Engineer: The target is a DUF1801 domain-containing protein from Sneathiella, possibly just one domain of it: MPQYQIENLDIAALYQSYPQNVRHQLLSIRHTIFELSDSSDEIGDIHETLKWGYPSYETKRPKTGTPIRLQWLPKKSQYGVFVHCQTDLIARFRQDHPEQEVDKNRGILFSEKADCPKETIQNFLYQALTYHKSKDNHLSLK

The starting design is a 65-residue minibinder: QSLRELIRELRRLIREIKRIVREKGSKRQVRVLLREAERIVEENPSMDLIDVAEELDFFLYLNED

A model of the two together, with the target as the first chain:
């Protein structure tokens, strides 16, 4: 029974500071990230760090995906799931979900009072967590 | 200090860090420059600054051993 406890106290405090629904939704997305790693041989271990003031989720041993950042955006009354803007993840997501608000090529946005669609986000997270293993998702790194 | 100036300073730091990492230079110097970049973003919260800072984060993630 995985619990995926938050071990970094600064990250725990950050989530605790969020409005209740934002905290609930972002922690649910966090749980899905860990659960996908546990359930798939295609996904490396999840390492949770604080990057640029926000929780970041990286794959290691092996590096299979691109980092995922979870953010509350209080000035916009939104929360979101963010990835590096040079990936094609948001562009592909927009093709599949044209009704969903996105932030340029870097994030999927939700109203802070809305639930995120679970299956849609799980599929996106899986693509992000396997980004470097897909033939169709290669980045130019040079 | 304007947002444009902050972005320019952050990009200068990023270029310097990339050069040091590619040349397998001092990890302590990289950490000092990283802390400076973090300070810029922490003191001036902006999605535009975070967007630029993520270039560095992505580079370091891919070059981490």
């Amino acid at each position: 029974m995985p619990q995926y406890q938050i071990e970094n106290l600064d990250i725990a405090a950050l989530y605790q500071s969020y409005p209740q629904n934002v905290r609930h939704q972002l922690l649910s997305i966090r749980h899905t990230i860990f659960e996908l790693s546990d359930s798939s041989d295609e996904i490396g271990d999840i390492h949770e760090t604080l990057k640029w003031g926000y929780p970041s989720y990286e794959t290691k041993r092996p590096k299979t995906g691109t980092p995922i950042r979870l953010q509350w955006l209080p000035k916009k009354s939104q929360y979101g799931v963010f990835v590096h803007c040079q990936t094609d993840l948001i562009a592909r997501f927009r093709q599949d979900h044209p009704e969903q608000e996105v932030d340029k090529n870097r994030g999927i946005l939700f109203s802070e009072k809305a639930d995120c669609p679970k299956e849609t986000i799980q599929n996106f997270l899986y693509q992000a967590l396997t980004y470097h293993k897909s033939k169709d998702n290669h980045l130019s790194l040079k | 200090q304007s947002l444009r100036e902050l972005i320019r300073e952050l990009r200068r730091l990023i270029r310097e860090i990339k050069r040091i990492v590619r040349e397998k230079g001092s990890k302590r110097q990289v950490r000092v420059l990283l802390r400076e970049a973090e300070r810029i973003v922490e003191e001036n919260p902006s999605m535009d600054l975070i967007d630029v800072a993520e270039e560095l984060d992505f580079f370091l993630y891919l070059n981490e051993d």

Where do they meet?

Analyst: The binder's third helix lies across target strands bearing Y54, R69, F82 and R106, and loops bearing K63, P67 and H84. Its second and third helices both touch the target's W52. Every structure and outcome here comes from a predictive model, with no binding measured. Each variant is compared with the template, the best design so far.

Engineer: What happens with V41->L in the second helix and A53->W in the third?

Analyst: The pair is predicted to bind worse. Both original side chains rest against the target's W52, and the variant cannot be placed with confidence. Enlarging both may crowd that ring, but their effects are not separated. The starting design remains the template.

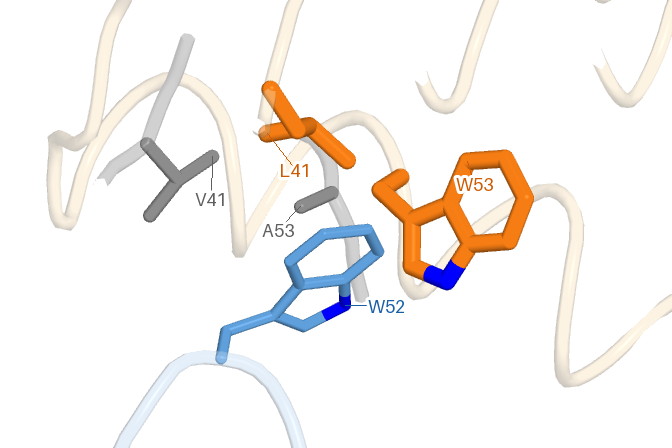
V41->L and A53->W beside target W52, with old side chains gray, new ones orange and target residues blue. Dashes in these pictures mark polar contacts in a single prediction; a bond that most other predictions lack is treated as absent in the text.

Engineer: And V41->Y with I50->M?

Analyst: The score is about level, so neither is kept. In the template, V41 meets the target's W52 and I50 meets its Y54. The variant's position on the target is uncertain, so contacts cannot explain the tie.

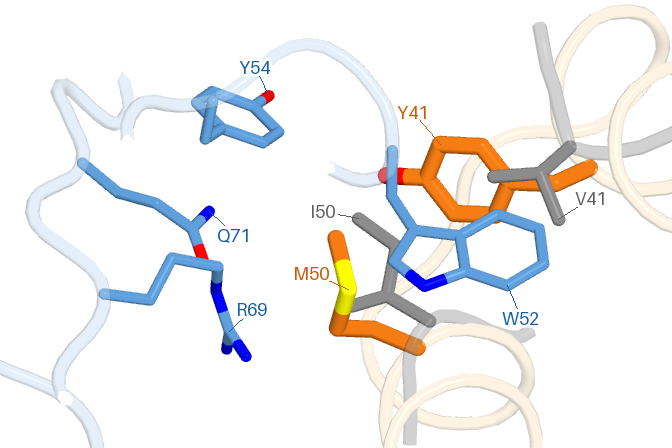
I50->M and V41->Y with target W52, Y54, R69 and Q71.

Engineer: How do E55->D and F58->V fare, both in the third helix?

Analyst: Together they are predicted to improve binding. D55 only grazes the target's H84, as E55 does. F58 lies against the target's P67, H84 and L139, while the smaller valine keeps just H84. Nearby, binder D57 gains a hydrogen bond to target W52 and loses both a salt bridge to K51 and an unfavorable approach to E58. Less bulk may let the helix settle differently, though neither replacement can be credited alone. Both enter the template.

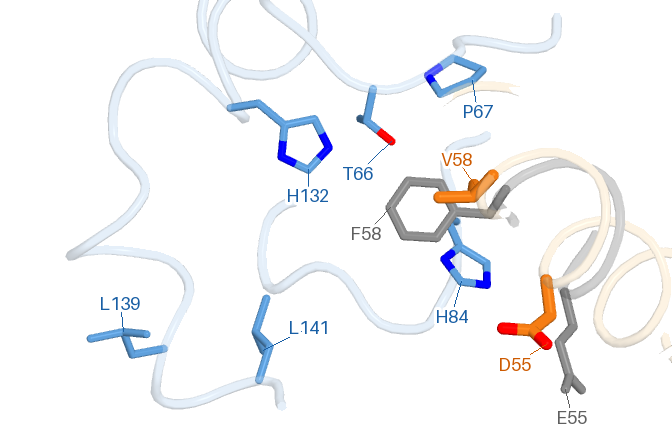
F58->V and E55->D near target P67, H84, H132 and L139.

Engineer: What about I50->L by itself?

Analyst: It is predicted to be advantageous, and is carried forward. Isoleucine touches the target's Y54, whereas leucine reaches both Y54 and W52. Binder A37 also comes against W52. Leucine branches farther from the backbone, which plausibly fits these aromatic rings better with no change in size.

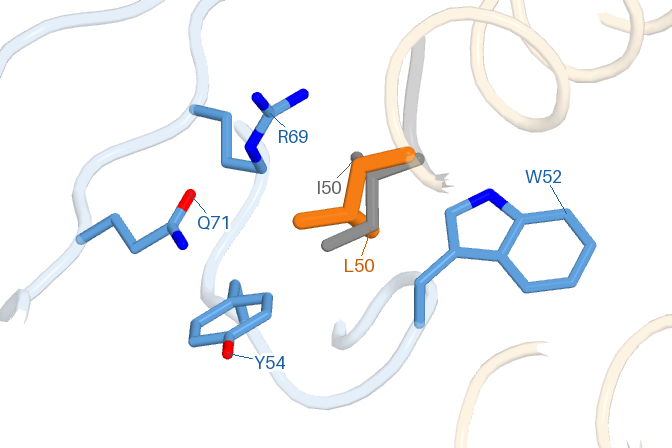
I50->L among target W52, Y54, R69 and Q71.

Engineer: Suppose L50->M is combined with Y61->E, near the end of the third helix.

Analyst: That variant is inferior by the score, and the template stands. M50 keeps the target's W52 but trades Y54 for R69. Y61 nestles among the target's E58, T59, K63 and P67, hydrogen bonding to T59 and the backbone of G65. Glutamate retains only K63, with which it forms a salt bridge. That probably repays little of the lost network, although the methionine may also contribute.

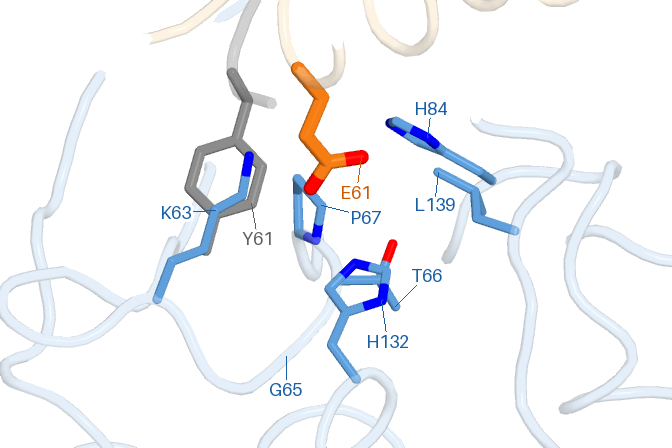
Y61->E near target K63, G65, T66 and P67.

Engineer: What does E54->M do, midway along that helix?

Analyst: The variant is predicted to bind far better and becomes the template. The binder's E54 forms a salt bridge with target R69 and touches H84. Methionine gives up the charge pairing and lies against R69, V83 and H84. Binder M47 also shifts from target R106 onto Q71 and L73. The likely lesson is that this spot suits a flexible nonpolar chain: arginine offers a hydrocarbon stem as well as a charge, and a carboxylate is costly to shield from water.

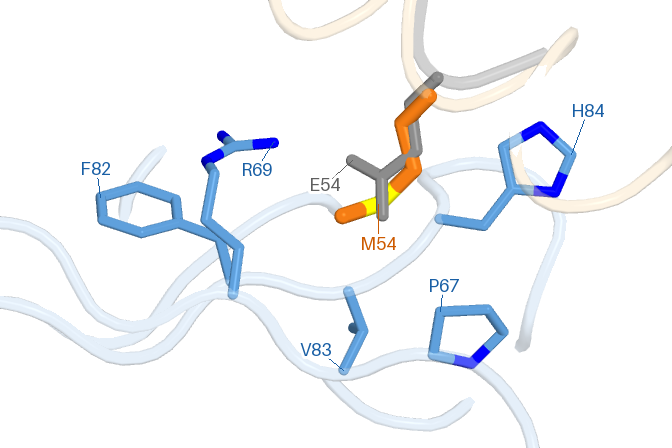
E54->M with target P67, R69, F82, V83 and H84.

Engineer: And L62->E, toward the binder's tail?

Analyst: It is predicted to be tolerated, with no gain, and is left out. Leucine touches the target's L139, while glutamate merely brushes K63 and H132. That nonpolar contact at the rim appears dispensable.

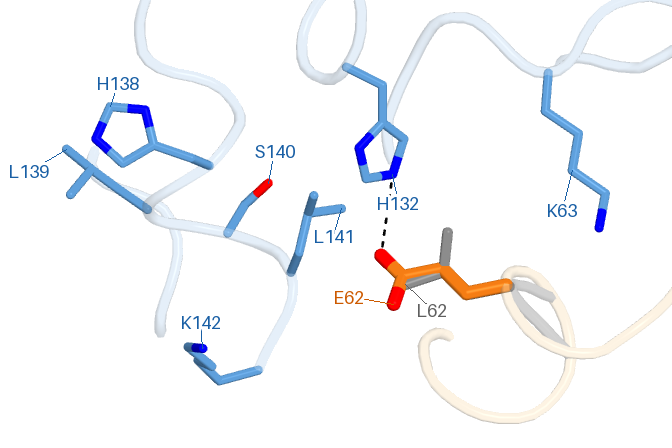
L62->E near target K63, H132 and L139.

Engineer: How about D51->F together with Y61->Q?

Analyst: These are predicted to be severely damaging, so both are dropped. In the template, D51 sits against the target's C85 and forms a salt bridge with R106, while Y61 holds the stretch around T59 and K63. The variant has no reliable placement. Phenylalanine cannot pair with a charge and glutamine lacks the ring, so either loss, or both, could be responsible.

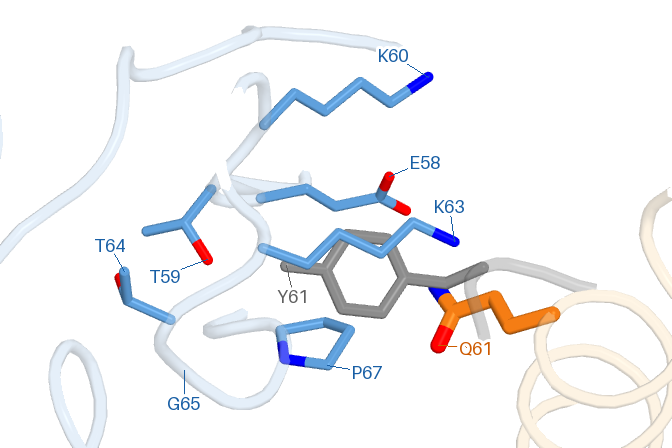
Y61->Q with target E58, T59, K63, G65 and P67.

Engineer: What comes of L10->I, in the first helix?

Analyst: The score hardly moves, and the template keeps leucine. Neither side chain makes a lasting contact with the target, which fits a neutral result for a conservative replacement away from the site.

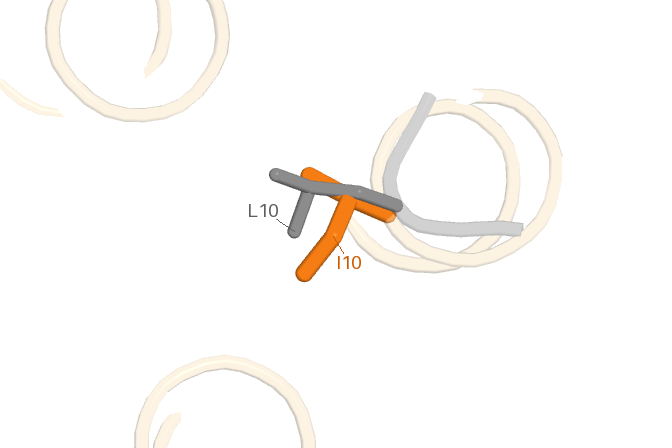
L10->I, with no target residue close enough to be drawn.

Engineer: And N63->R, at the end of the third helix?

Analyst: Predicted binding is essentially unchanged. The binder's asparagine has no consistent partner, and arginine only skims the target's K63. The added charge seems to find nothing useful, and is not adopted.

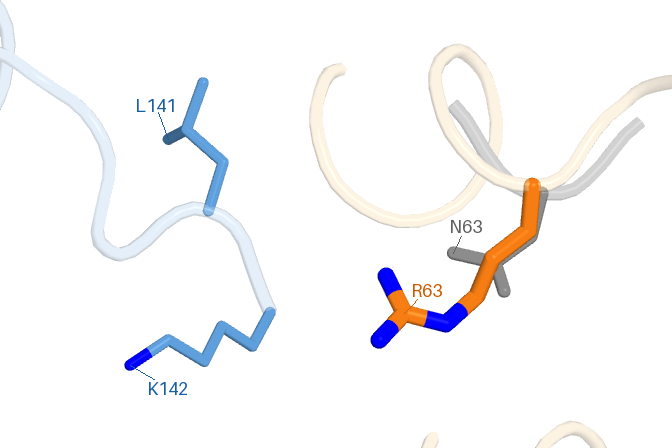
N63->R near target L141 and K142.

Engineer: What if L50->W comes with Y61->K?

Analyst: The combination is predicted to impair binding greatly, and is set aside. It removes both the leucine against target W52 and Y54 and the tyrosine bonded to target T59 and G65, and no trustworthy arrangement emerges. Tryptophan may be too large, and lysine may be unwelcome near the target's K63, but these are inferences from the template alone.

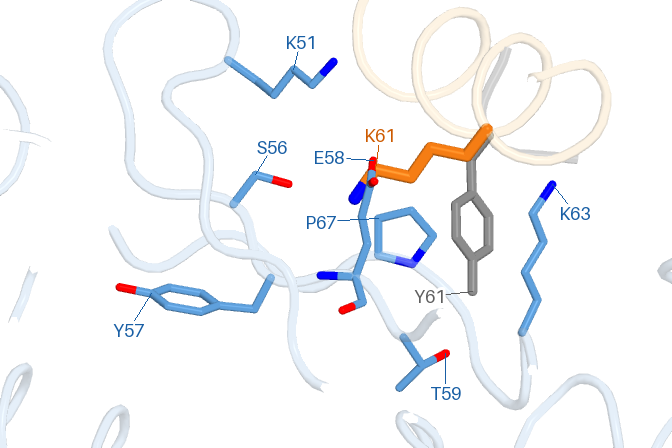
Y61->K, with the variant laid onto the earlier design's pose, near target K51, E58, T59, K63 and P67.

Engineer: How does V41->L do when paired with E64->S, in the terminal loop?

Analyst: This variant is superior by the score, and both replacements join the template. L41 rests on the target's W52 as valine does, while binder L34 loses its hold on that ring. E64 forms a salt bridge with target K60 but also sits near the like-charged E58. Serine sheds both interactions, keeps the backbone hydrogen bond to target K63 and adds another to it. Relieved repulsion or a snugger leucine could explain the gain. Leucine's acceptance here also casts suspicion on A53->W in the earlier pairing, though the template differs.

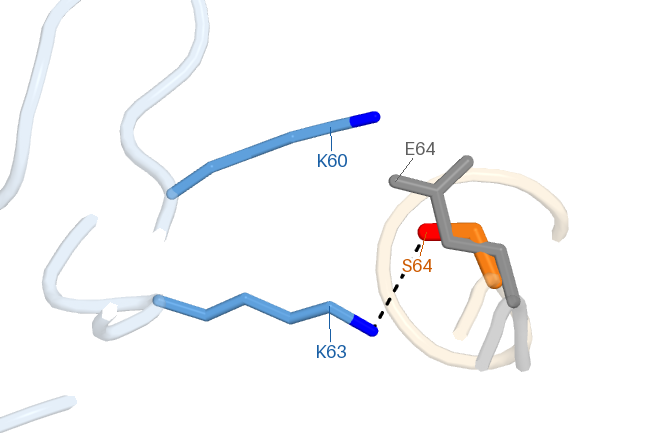
E64->S beside target K60 and K63.

Engineer: What is the effect of L50->D alone?

Analyst: It is predicted to bind far worse, so leucine stays. Aspartate still touches the target's Y54 and makes hydrogen bonds to Y54, Q71 and R69, but it loses W52. Binder M47 also slips off target Q71. The new polar bonds probably cannot make up for placing a charge where a nonpolar side chain covers aromatic rings.

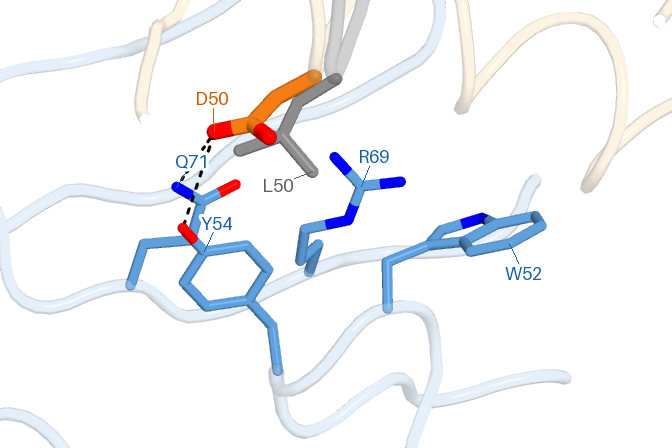
L50->D among target W52, Y54, R69 and Q71.

Engineer: And M47->E with D48->E, at the start of the third helix?

Analyst: By the score, that is far inferior, and neither is retained. M47 lies on the target's Q71, L73 and F82, with a backbone hydrogen bond to R106. Glutamate exchanges these for salt bridges to the target's K76 and R106, and comes near the like-charged D103. D48 pairs with target K104 and R106, yet the longer E48 finds no stable partner. Both the nonpolar packing and the acid's reach may matter.

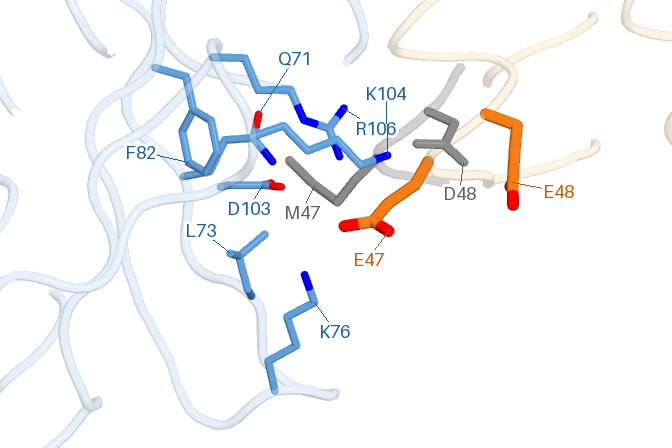
M47->E and D48->E with target L73, K76, F82, D103, K104 and R106.

Engineer: What about D48->Q plus D51->W?

Analyst: A large loss of binding is predicted, leaving the template as it is. Both aspartates form salt bridges with the target's R106, and D48 also pairs with K104. Q48 makes no dependable contact, while W51 lies against target F82 and R106 without any charge pairing. Binder M47 loses Q71, F82 and its backbone bond to R106. The acids are gone and the tryptophan may be displacing the methionine, so the cause could be shared.

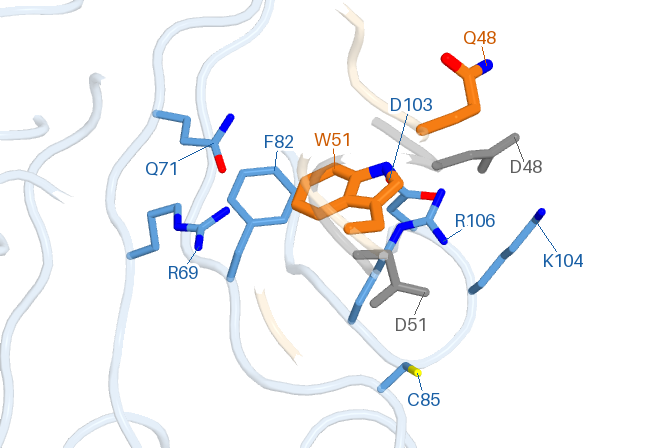
D51->W and D48->Q with target F82, C85, K104 and R106.

Engineer: How do L34->F, in the second helix, and M54->L turn out?

Analyst: They are predicted to be strongly damaging, and are not carried forward. F34 settles on the target's W52, which L34 scarcely reaches, while binder L56 loses that contact. L54 keeps target R69 and gains W52 but gives up V83 and H84. A branched chain may lack methionine's reach, or the phenylalanine may disturb the packing around W52; the pair cannot distinguish these.

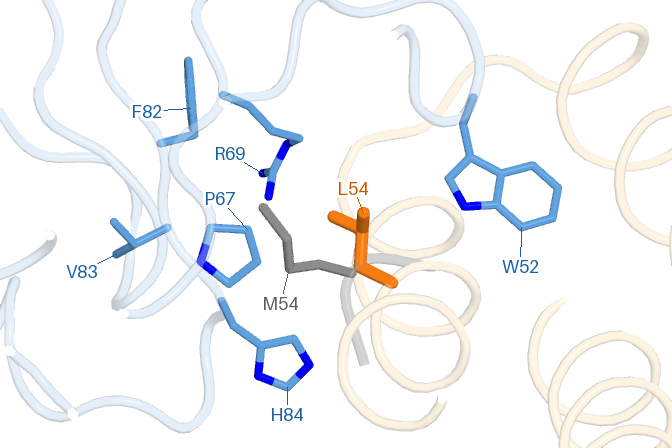
M54->L among target W52, R69, V83 and H84.

Engineer: Which design comes out best overall?

Analyst: The one carrying V41->L, I50->L, E54->M, E55->D, F58->V and E64->S. It is predicted to bind far better than the start, with a confidently modelled interface.

Its sequence is: QSLRELIRELRRLIREIKRIVREKGSKRQVRVLLREAERILEENPSMDLLDVAMDLDVFLYLNSD

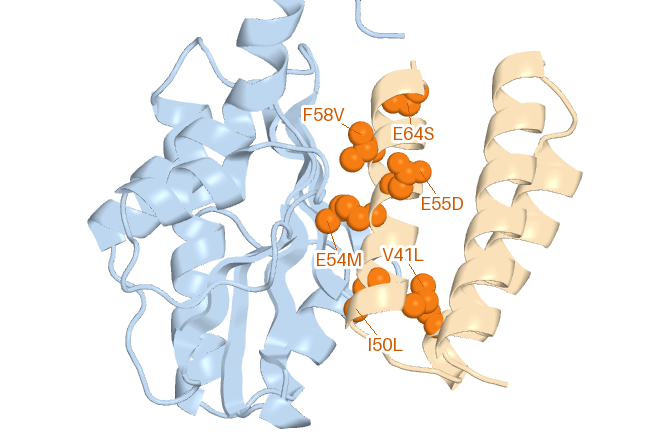
The whole final complex, with the target pale blue, the binder pale orange and side chains that differ from the start as orange spheres.

Engineer: So what does this target want from a binder?

Analyst: The predictions favor a nonpolar center with polar contacts at either end. The clearest evidence is for leucine at binder position 50, against target W52 and Y54, and methionine at 54, against target R69, V83 and H84. Binder A37, L41, A53 and L56 help enclose W52, and D57 hydrogen bonds to it.

Paired replacements give less certain support for methionine at 47, on target L73 and F82; aspartates at 48 and 51, facing target R106; and tyrosine at 61, bonded to target T59 and G65. V58 and S64 also arrive in favorable pairs, while binder positions 10, 62 and 63 appear indifferent to the replacements tried.

The predictions argue against acids at binder positions 50 and 54, and probably 47, even when they make salt bridges or hydrogen bonds. They also caution against bulky aromatics at 34, 50, 51 and 53, and against giving up the ring at 61, though each of those is seen only alongside another replacement.